# Side-chain swaps in a nanobody against an XRE-family HTH domain

The target is the XRE-family helix-turn-helix (HTH) domain of a DNA-binding transcriptional regulator from Lachnospiraceae.

Target sequence: MKYFDAEQIKIMGERIKNARIKSGLTQREVADELGVTSEMVIRIEKGKSACKTDHIFILCQLFNISADYLLYEKKMQEEKIANLKLDNMIDNLLQDVDEFEKNKIFRIIQLMLEKQPS

Starting nanobody, numbered sequentially along the chain: QVQLVESGGGLVRTGGSLRLSCAASGSIISSGYRKWYRQAPGLQREWIATITRRGRAFYASSVEGRFTGSRENEETVYLYLNNLEPEDTAVYYCEVFDRKTGEHYWGQGTQVTVSS

The two are predicted to dock like this:
Amino acid sequence: MKYFDAEQIKIMGERIKNARIKSGLTQREVADELGVTSEMVIRIEKGKSACKTDHIFILCQLFNISADYLLYEKKMQEEKIANLKLDNMIDNLLQDVDEFEKNKIFRIIQLMLEKQPS
Amino acid sequence: QVQLVESGGGLVRTGGSLRLSCAASGSIISSGYRKWYRQAPGLQREWIATITRRGRAFYASSVEGRFTGSRENEETVYLYLNNLEPEDTAVYYCEVFDRKTGEHYWGQGTQVTVSS
């Protein structure tokens, strides 16, 4: 099984380009950070060349994106990141709540999420 | 083990300025990228700046033009906060990612409070 076929390399390149544009960086600035030519960055963005592992690390630091966003097919990162942010907010609210009160809150959440059987 | 210490926070009036510093120590001082985040009460931690190994800085749009990041050396980076507004009130954190452990290391934070 081939993890990074031509289609996956193309998808990754598009994500790199979009992240670069959102970050306000030029291809030359990215090339300087990667230690490659601007032509190599262009080829990576067009899906003509795959990213090296060290390059993935650098791009994640520059663009504040996860490696999952670059490597996986599914476009789930924005929704999943939003859900994780809500999870963290909930955790912060519950941080100093004792177990008795947490159980009460949990039961309220269960009732809110419960569907009617009909 | 990596240790990060932020300092330079305080109370300032709207329009004021502060200089934050982040000093790193331990086995990963030369790891390169240093990031600044901030967190207001009840909100999620927000990325605001990345300072590269060579000292170049990149910013979130919310602070671009007002905040300036710089690197003194491998241990210490600065974040200059200018034209501060009450919405800049937050705990400011410095962060580094350790490739060896896969962990993000954070300082304890420094409080910045901007009064109207």
């Amino acid at each position: 099984m081939k993890y990074f076929d031509a289609e996956q390399i193309k998808i990754m390149g598009e994500r790199i380009k979009n992240a670069r544009i959102k970050s306000g960086l030029t291809q030359r600035e990215v090339a300087d950070e990667l230690g490659v030519t601007s032509e190599m960055v262009i080829r990576i963005e067009k899906g003509k060349s795959a990213c090296k592992t060290d390059h993935i690390f650098i791009l994640c630091q520059l663009f504040n994106i996860s490696a999952d966003y670059l490597l996986y097919e599914k476009k789930m990162q924005e929704e999943k990141i939003a859900n994780l942010k809500l999870d963290n907010m909930i955790d912060n609210l519950l941080q100093d709540v004792d177990e008795f009160e947490k159980n009460k809150i949990f039961r309220i959440i269960q009732l809110m999420l419960e569907k009617q059987p009909s | 083990q990596v240790q990060l210490v932020e300092s330079g926070g305080g109370l300032v009036r709207t329009g004021g300025s502060l200089r934050l510093s982040c000093a790193a120590s331990g086995s990963i001082i030369s790891s390169g990228y240093r990031k600044w985040y901030r967190q207001a009460p009840g909100l999620q931690r927000e990325w605001i700046a990345t300072i590269t190994r060579r000292g170049r800085a990149f910013y979130a749009s919310s602070v671009e033009g007002r905040f300036t990041g710089s690197r003194e050396n491998e241990e210490t980076v600065y974040l200059y906060l200018n034209n501060l507004e009450p919405e800049d009130t937050a705990v400011y954190y410095c962060e580094v990612f350790d490739r060896k452990t896969g962990e993000h290391y954070w300082g304890q934070g420094t409080q910045v409070t901007v009064s109207s």

Every structure and every effect on binding described here is a computational prediction, not a measurement.

## Design 1: R34M

The modeled complex suggests that R34M tightens binding relative to the starting nanobody. Neither arginine nor methionine at this CDR1 position keeps a steady contact with the target, so the benefit is probably indirect. It may come from a new salt bridge between binder Arg99 and target Glu33. This design becomes the current lead.

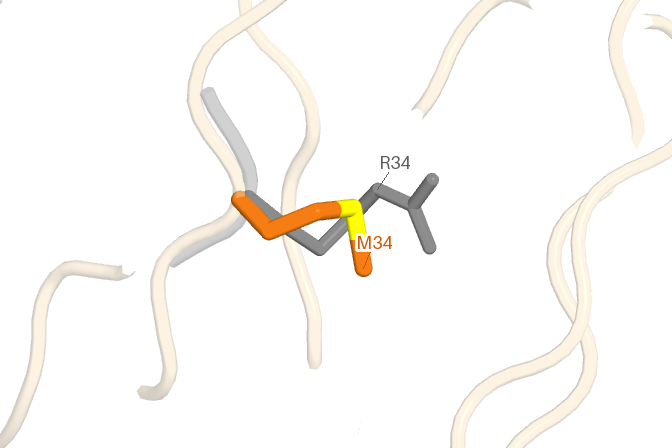
R34M with the old binder laid onto the new pose, old side chain gray and new orange; target residues, blue in close-ups, are too distant to appear. Dashes in these pictures mark polar contacts in a single prediction; some don't hold up in repeat predictions, and the text doesn't count them.

## Design 2: R56V

What R56V does, in the prediction, is sharply reduce binding. In the current lead, Arg56 of CDR2 forms a salt bridge with target Glu29, hydrogen-bonds to the backbone of target Gly24 and lies against target Leu25. Valine has neither the reach nor the charge for this role, which may be why the variant cannot be placed reliably. Arg56 stays.

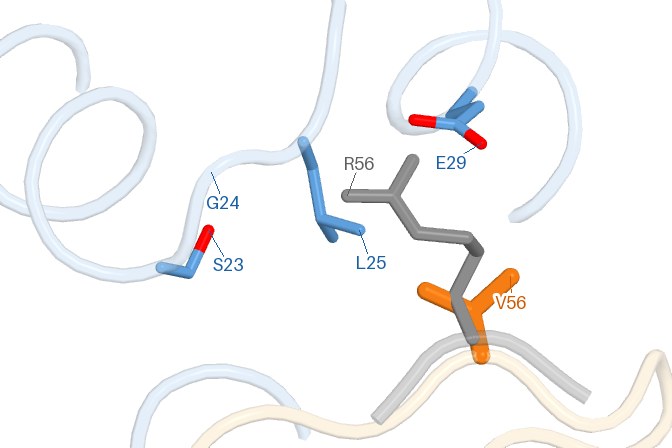
R56V laid onto the earlier pose, with target Ser23, Gly24, Leu25 and Glu29.

## Design 3: Y33T

The Y33T variant is expected to bind on par with the current lead. Binder Tyr33, in CDR1, hydrogen-bonds to target Glu33 and rests against target Gln61 and Leu62, whereas threonine only grazes Glu33 and Leu62. The ring and its hydrogen bond thus appear dispensable, however well connected they look. The swap is not kept.

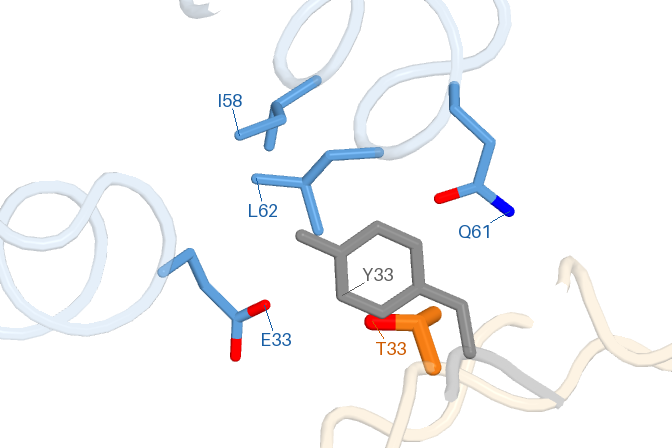
Y33T with target Glu33, Ile58, Gln61 and Leu62.

## Design 4: K35N, R56Y and F58H

Where K35N, R56Y and F58H are made together, predicted affinity falls steeply. Binder Lys35 normally hydrogen-bonds to target Asn64 and the Gln61 backbone, binder Arg56 pairs with target Glu29, and binder Phe58 sits against target Ser23, Leu62 and Phe63. With the positive charges removed and a more polar ring at 58, no convincing complex emerges. The loss cannot be assigned to any one swap, and none is kept.

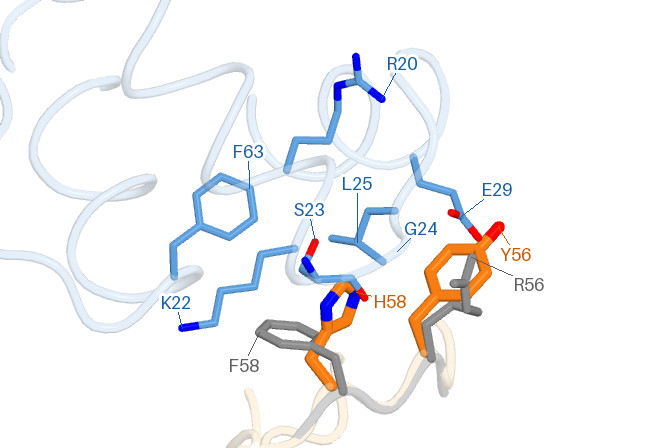
R56Y and F58H laid onto the earlier pose, with target Arg20, Lys22, Ser23, Gly24, Leu25, Glu29 and Phe63.

## Design 5: T50R

With T50R, computed binding deteriorates greatly versus the current lead. Thr50 in the binder's CDR2 merely brushes target Leu62, yet arginine there leaves the binding geometry uncertain. A light contact need not mean spare room: a long, charged side chain probably fits poorly beside this leucine. Thr50 stays.

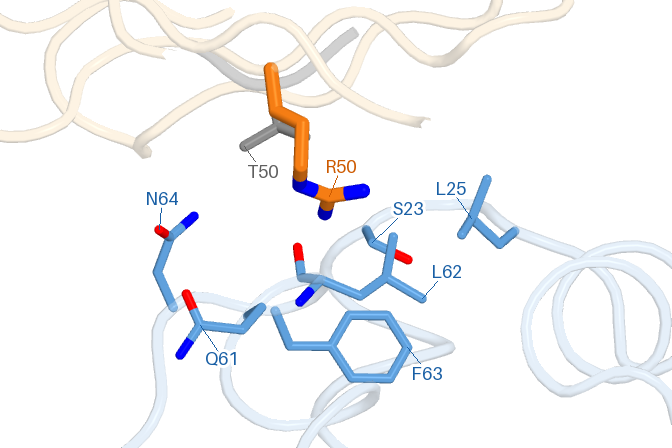
T50R laid onto the earlier pose, with target Ser23, Leu25, Gln61, Leu62, Phe63 and Asn64.

## Design 6: T50H, F58E and F97N

Modeled engagement of the target wanes severely in the variant carrying T50H, F58E and F97N. The swaps enlarge binder Thr50 near target Leu62, put an acid in place of binder Phe58, and remove the CDR3 ring of Phe97, which leans on target Phe57 and Gln61. No dependable pose results. Lost hydrophobic contact is a plausible cause, though the individual effects cannot be separated. The current lead stands.

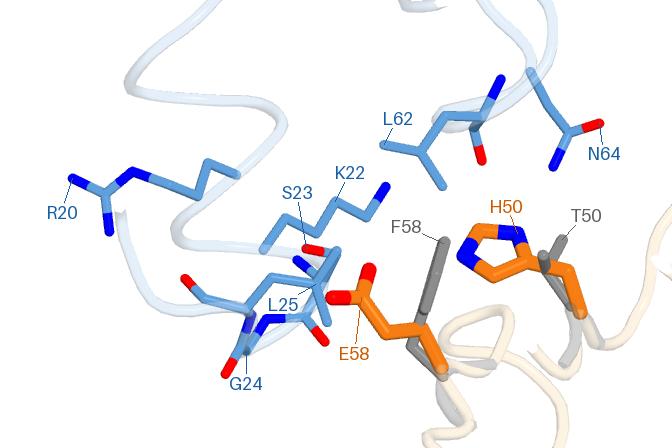
F58E and T50H laid onto the earlier pose, with target Arg20, Lys22, Ser23, Gly24, Leu25, Leu62 and Asn64.

## Design 7: F58Q

Modeling suggests that F58Q alone greatly loosens binding. The binder's CDR2 phenylalanine covers target Ser23, Leu62 and Phe63, while the glutamine variant finds no clear seat on the target. A flexible, polar amide seems a poor substitute for a flat hydrophobic ring on this largely nonpolar patch. Phe58 is retained.

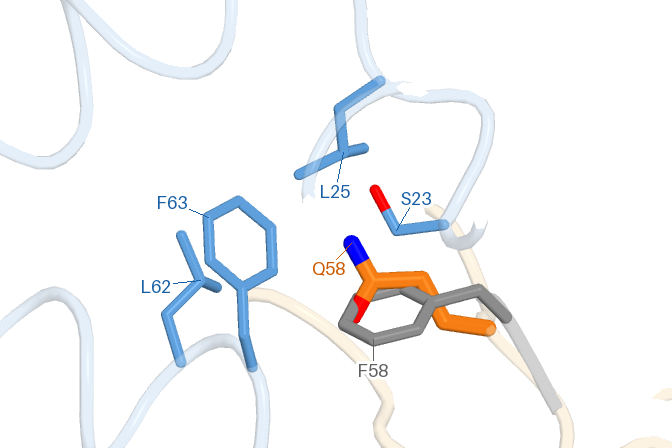
F58Q laid onto the earlier pose, with target Ser23, Leu25, Leu62 and Phe63.

## Design 8: T52D

The predicted effect of T52D is to reduce binding. Binder Thr52, in CDR2, lightly touches target Leu25, Glu33 and Leu62. The aspartate variant's pose is too uncertain to interpret, but a negative charge among leucines and next to a glutamate would probably be both poorly solvated and repelled. The swap is dropped.

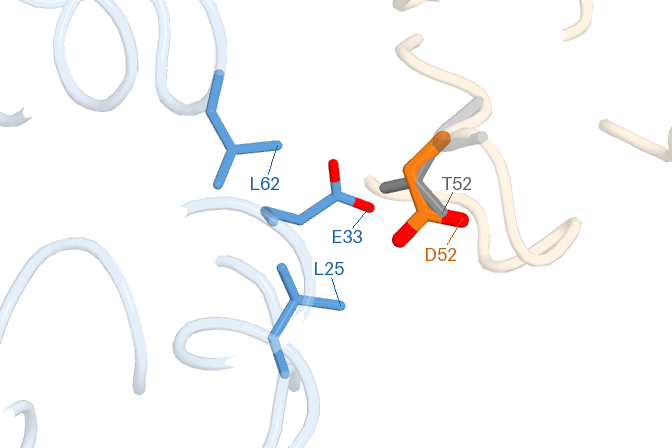
T52D laid onto the earlier pose, with target Leu25, Glu33 and Leu62.

## Design 9: K35N

The K35N variant is expected to bind far more weakly than the current lead. Lys35 reaches from the binder's CDR1 to donate hydrogen bonds to target Asn64 and the Gln61 backbone. Asparagine can also donate, but is probably too short to span the gap, and the complex is no longer well defined. This swap from Design 4 is therefore damaging even alone, and Lys35 stays.

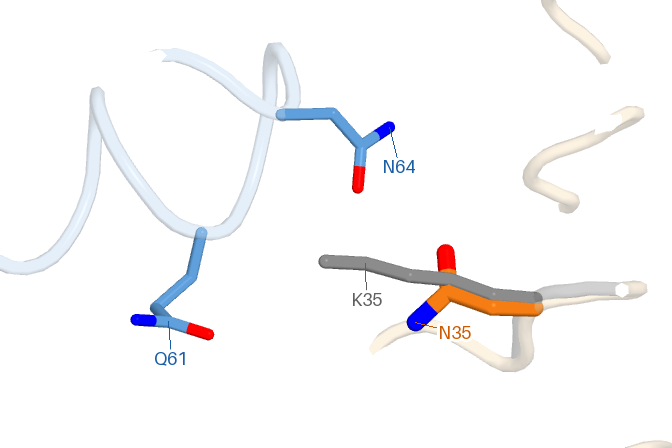
K35N laid onto the earlier pose, with target Gln61 and Asn64.

## Design 10: Y33T, R54D and R56K

Where Y33T, R54D and R56K are combined, computed affinity drops sharply, and no trustworthy pose remains. Y33T is neutral alone, so suspicion falls on the CDR2 swaps. Aspartate replaces the salt bridge from binder Arg54 to target Asp32 with a likely repulsion. Lysine keeps the charge of binder Arg56 but may not bridge target Gly24 and Glu29 as arginine does. Neither swap is isolated here, and the current lead is unchanged.

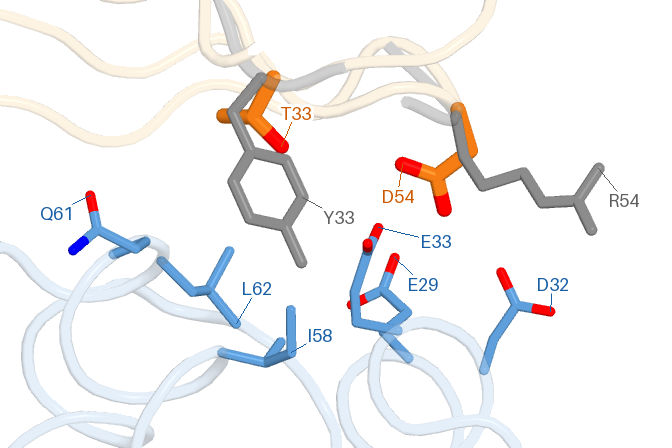
Y33T and R54D laid onto the earlier pose, with target Glu29, Asp32, Glu33, Ile58, Gln61 and Leu62.

## Design 11: K35S

With K35S, predicted binding deteriorates badly versus the current lead. Serine is shorter still than asparagine, and this variant also lacks a reliable placement. Both results suggest that the hydrogen bonds to target Gln61 and Asn64 depend on lysine's length, its charge or both. The binder keeps Lys35.

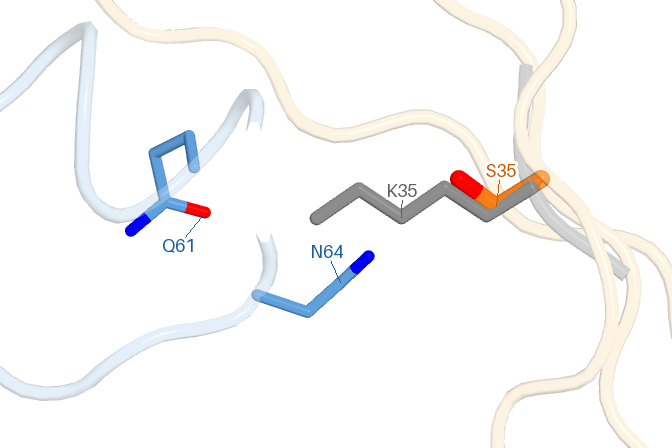
K35S laid onto the earlier pose, with target Gln61 and Asn64.

## Design 12: T52M

Modeled engagement of the target by the T52M variant persists essentially unchanged. Methionine settles against target Leu25, Glu33 and Leu62, which threonine only skims. However, binder Arg54 loses its salt bridge to target Asp32, and binder Arg99 loses contact with target Ile58. The gains and losses may cancel, and the swap is not carried forward.

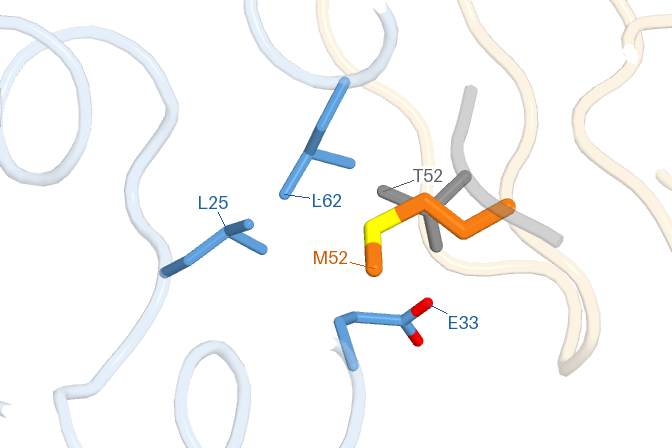
T52M with target Leu25, Glu33 and Leu62.

## Design 13: I28T, Y33I and G102F

The modeled complex suggests that I28T, Y33I and G102F together tighten binding greatly. In CDR3, where Gly102 has no steady contact, Phe102 lies across target Asp54, Phe57 and Ile58. In CDR1, Ile33 gives up the tyrosine's hydrogen bond but still meets target Leu62, and binder position 28 makes no lasting contact before or after.

Elsewhere, binder Phe58 gains contact with target Leu25, binder Phe97 reaches target Ile58, and the backbone of binder Arg53 hydrogen-bonds to target Glu33. Binder Arg99 loses its salt bridge and hydrogen bond to that glutamate. The added aromatic surface is an attractive explanation, but the credit belongs to the set, which is carried forward as the current lead.

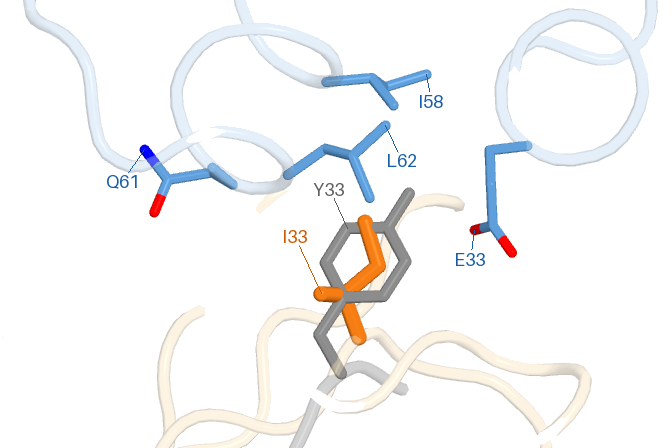
Y33I with target Glu33, Ile58, Gln61 and Leu62.

## Design 14: R53S

What R53S does, by prediction, is boost binding. Arg53 in the binder's CDR2 forms salt bridges with target Asp32 and Glu33. Serine gives these up, but keeps the backbone hydrogen bond to Glu33 and adds one from its hydroxyl. Binder Thr52 and the Arg54 backbone now also bond to Glu33, and binder Lys35 regains its bond to target Asn64. The small residue may let the loop close around the glutamate, outweighing the lost charge pairs. This design becomes the current lead.

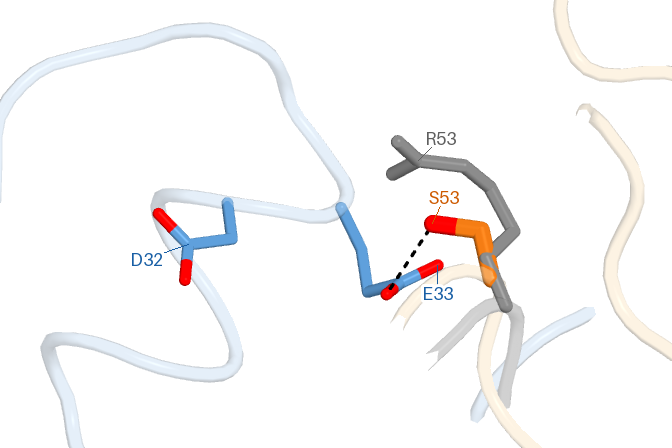
R53S with target Asp32 and Glu33.

## Design 15: I33R

The I33R variant is expected to bind much more weakly than the current lead. Binder Ile33 nestles against target Leu62, while arginine makes only glancing contact with target Glu33 and Gln61. Binder Thr52 and Arg54 lose their hydrogen bonds to Glu33, and binder Phe97 parts from Gln61. Despite the nearby acid, a long cation here seems to unsettle its neighbors. Ile33 stays.

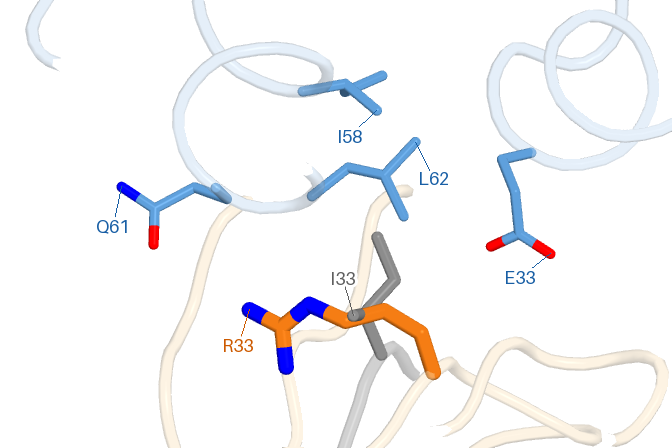
I33R with target Glu33, Ile58, Gln61 and Leu62.

## Design 16: K35P, T50I and F97Y

Where K35P, T50I and F97Y are made, predicted affinity plunges, leaving no credible bound arrangement. Proline cannot supply the hydrogen bonds of binder Lys35. Isoleucine adds bulk near target Leu62 and Asn64, and tyrosine adds a hydroxyl to the ring facing target Phe57, Ile58 and Gln61. Losing the lysine could suffice, judging by Designs 9 and 11, but the other swaps may contribute. None is kept.

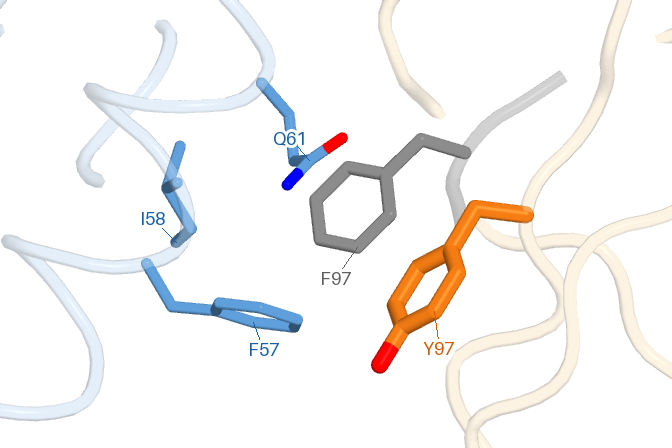
F97Y laid onto the earlier pose, with target Phe57, Ile58 and Gln61.

## Design 17: H104Y

With H104Y, computed binding holds steady versus the current lead. His104 in the binder's CDR3 touches target Gln61, whereas tyrosine finds no stable partner. Hydrogen bonds from binder Thr52 and Arg54 to target Glu33 also disappear, as does that from binder Arg99 to the backbone of target Asp32. The contacts do not explain why this costs so little. His104 is retained.

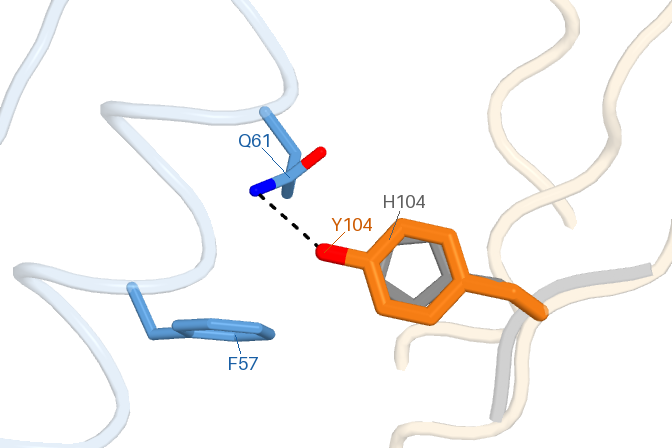
H104Y with the old binder laid onto the new pose, showing target Phe57 and Gln61.

## Design 18: F102R

Predicted engagement of the target wanes in the F102R variant. Arginine forms a salt bridge with target Asp54 but abandons the ring's contacts with target Phe57 and Ile58. Binder Thr52 gains contact with target Leu62, while binder Arg99 loses its hydrogen bond to the backbone of target Asp32. Covering this nonpolar patch appears to be worth more than pairing with the charge beside it, and Phe102 stays.

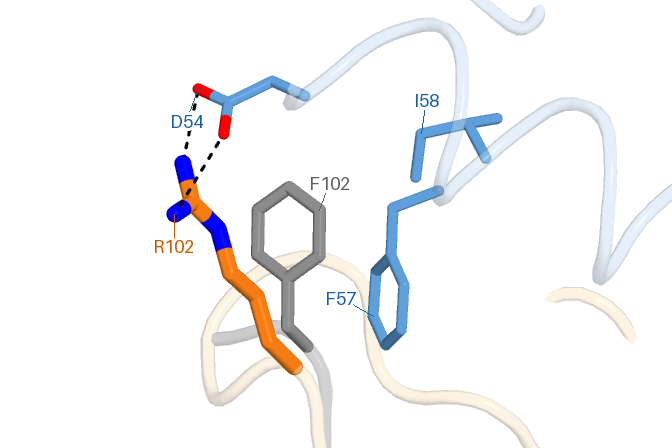
F102R with target Asp54, Phe57 and Ile58.

## What the predictions favor

The best design overall is Design 14, which carries I28T, Y33I, R34M, R53S and G102F. It is predicted to bind far better than the starting nanobody, with moderate confidence in the modeled interface.

Final sequence: QVQLVESGGGLVRTGGSLRLSCAASGSTISSGIMKWYRQAPGLQREWIATITSRGRAFYASSVEGRFTGSRENEETVYLYLNNLEPEDTAVYYCEVFDRKTFEHYWGQGTQVTVSS

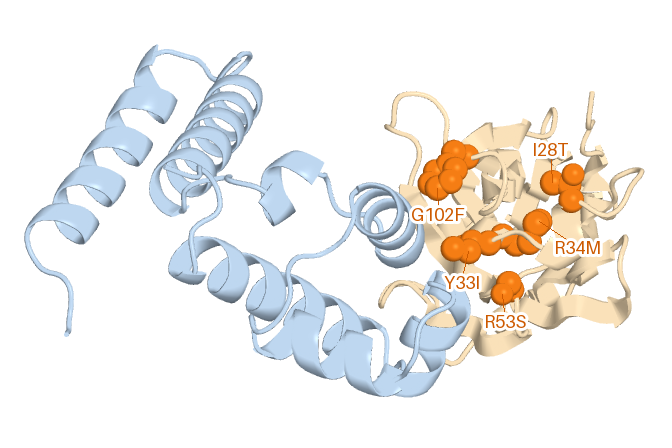
The whole final complex, with the target pale blue, the binder pale orange and the side chains that differ from the start as orange spheres.

The predictions favor aromatic cover for the target's nonpolar surfaces. Binder Phe58 lies over target Leu25 and Leu62, while binder Phe97 and Phe102 cover target Phe57 and Ile58. Single swaps support the rings at 58 and 102, whereas Phe97 is changed only alongside other residues.

They also favor long, basic side chains at particular places: binder Lys35 for target Asn64 and the Gln61 backbone, and binder Arg56 for target Glu29 and the Gly24 backbone. Binder Arg54 and Arg99 pair with target Asp32 and Glu33, though their separate worth is untested. Positive charge is no general remedy, since target Glu33 appears better served by a small hydrogen-bonding serine at binder position 53 than by arginine.

Binder positions 33 and 52 accept uncharged side chains of different sizes, and position 104 tolerates tyrosine. In the binder, the predictions argue against arginine at 33, 50 or 102, aspartate at 52, a polar replacement for Phe58, and short side chains in place of Lys35 or Arg56.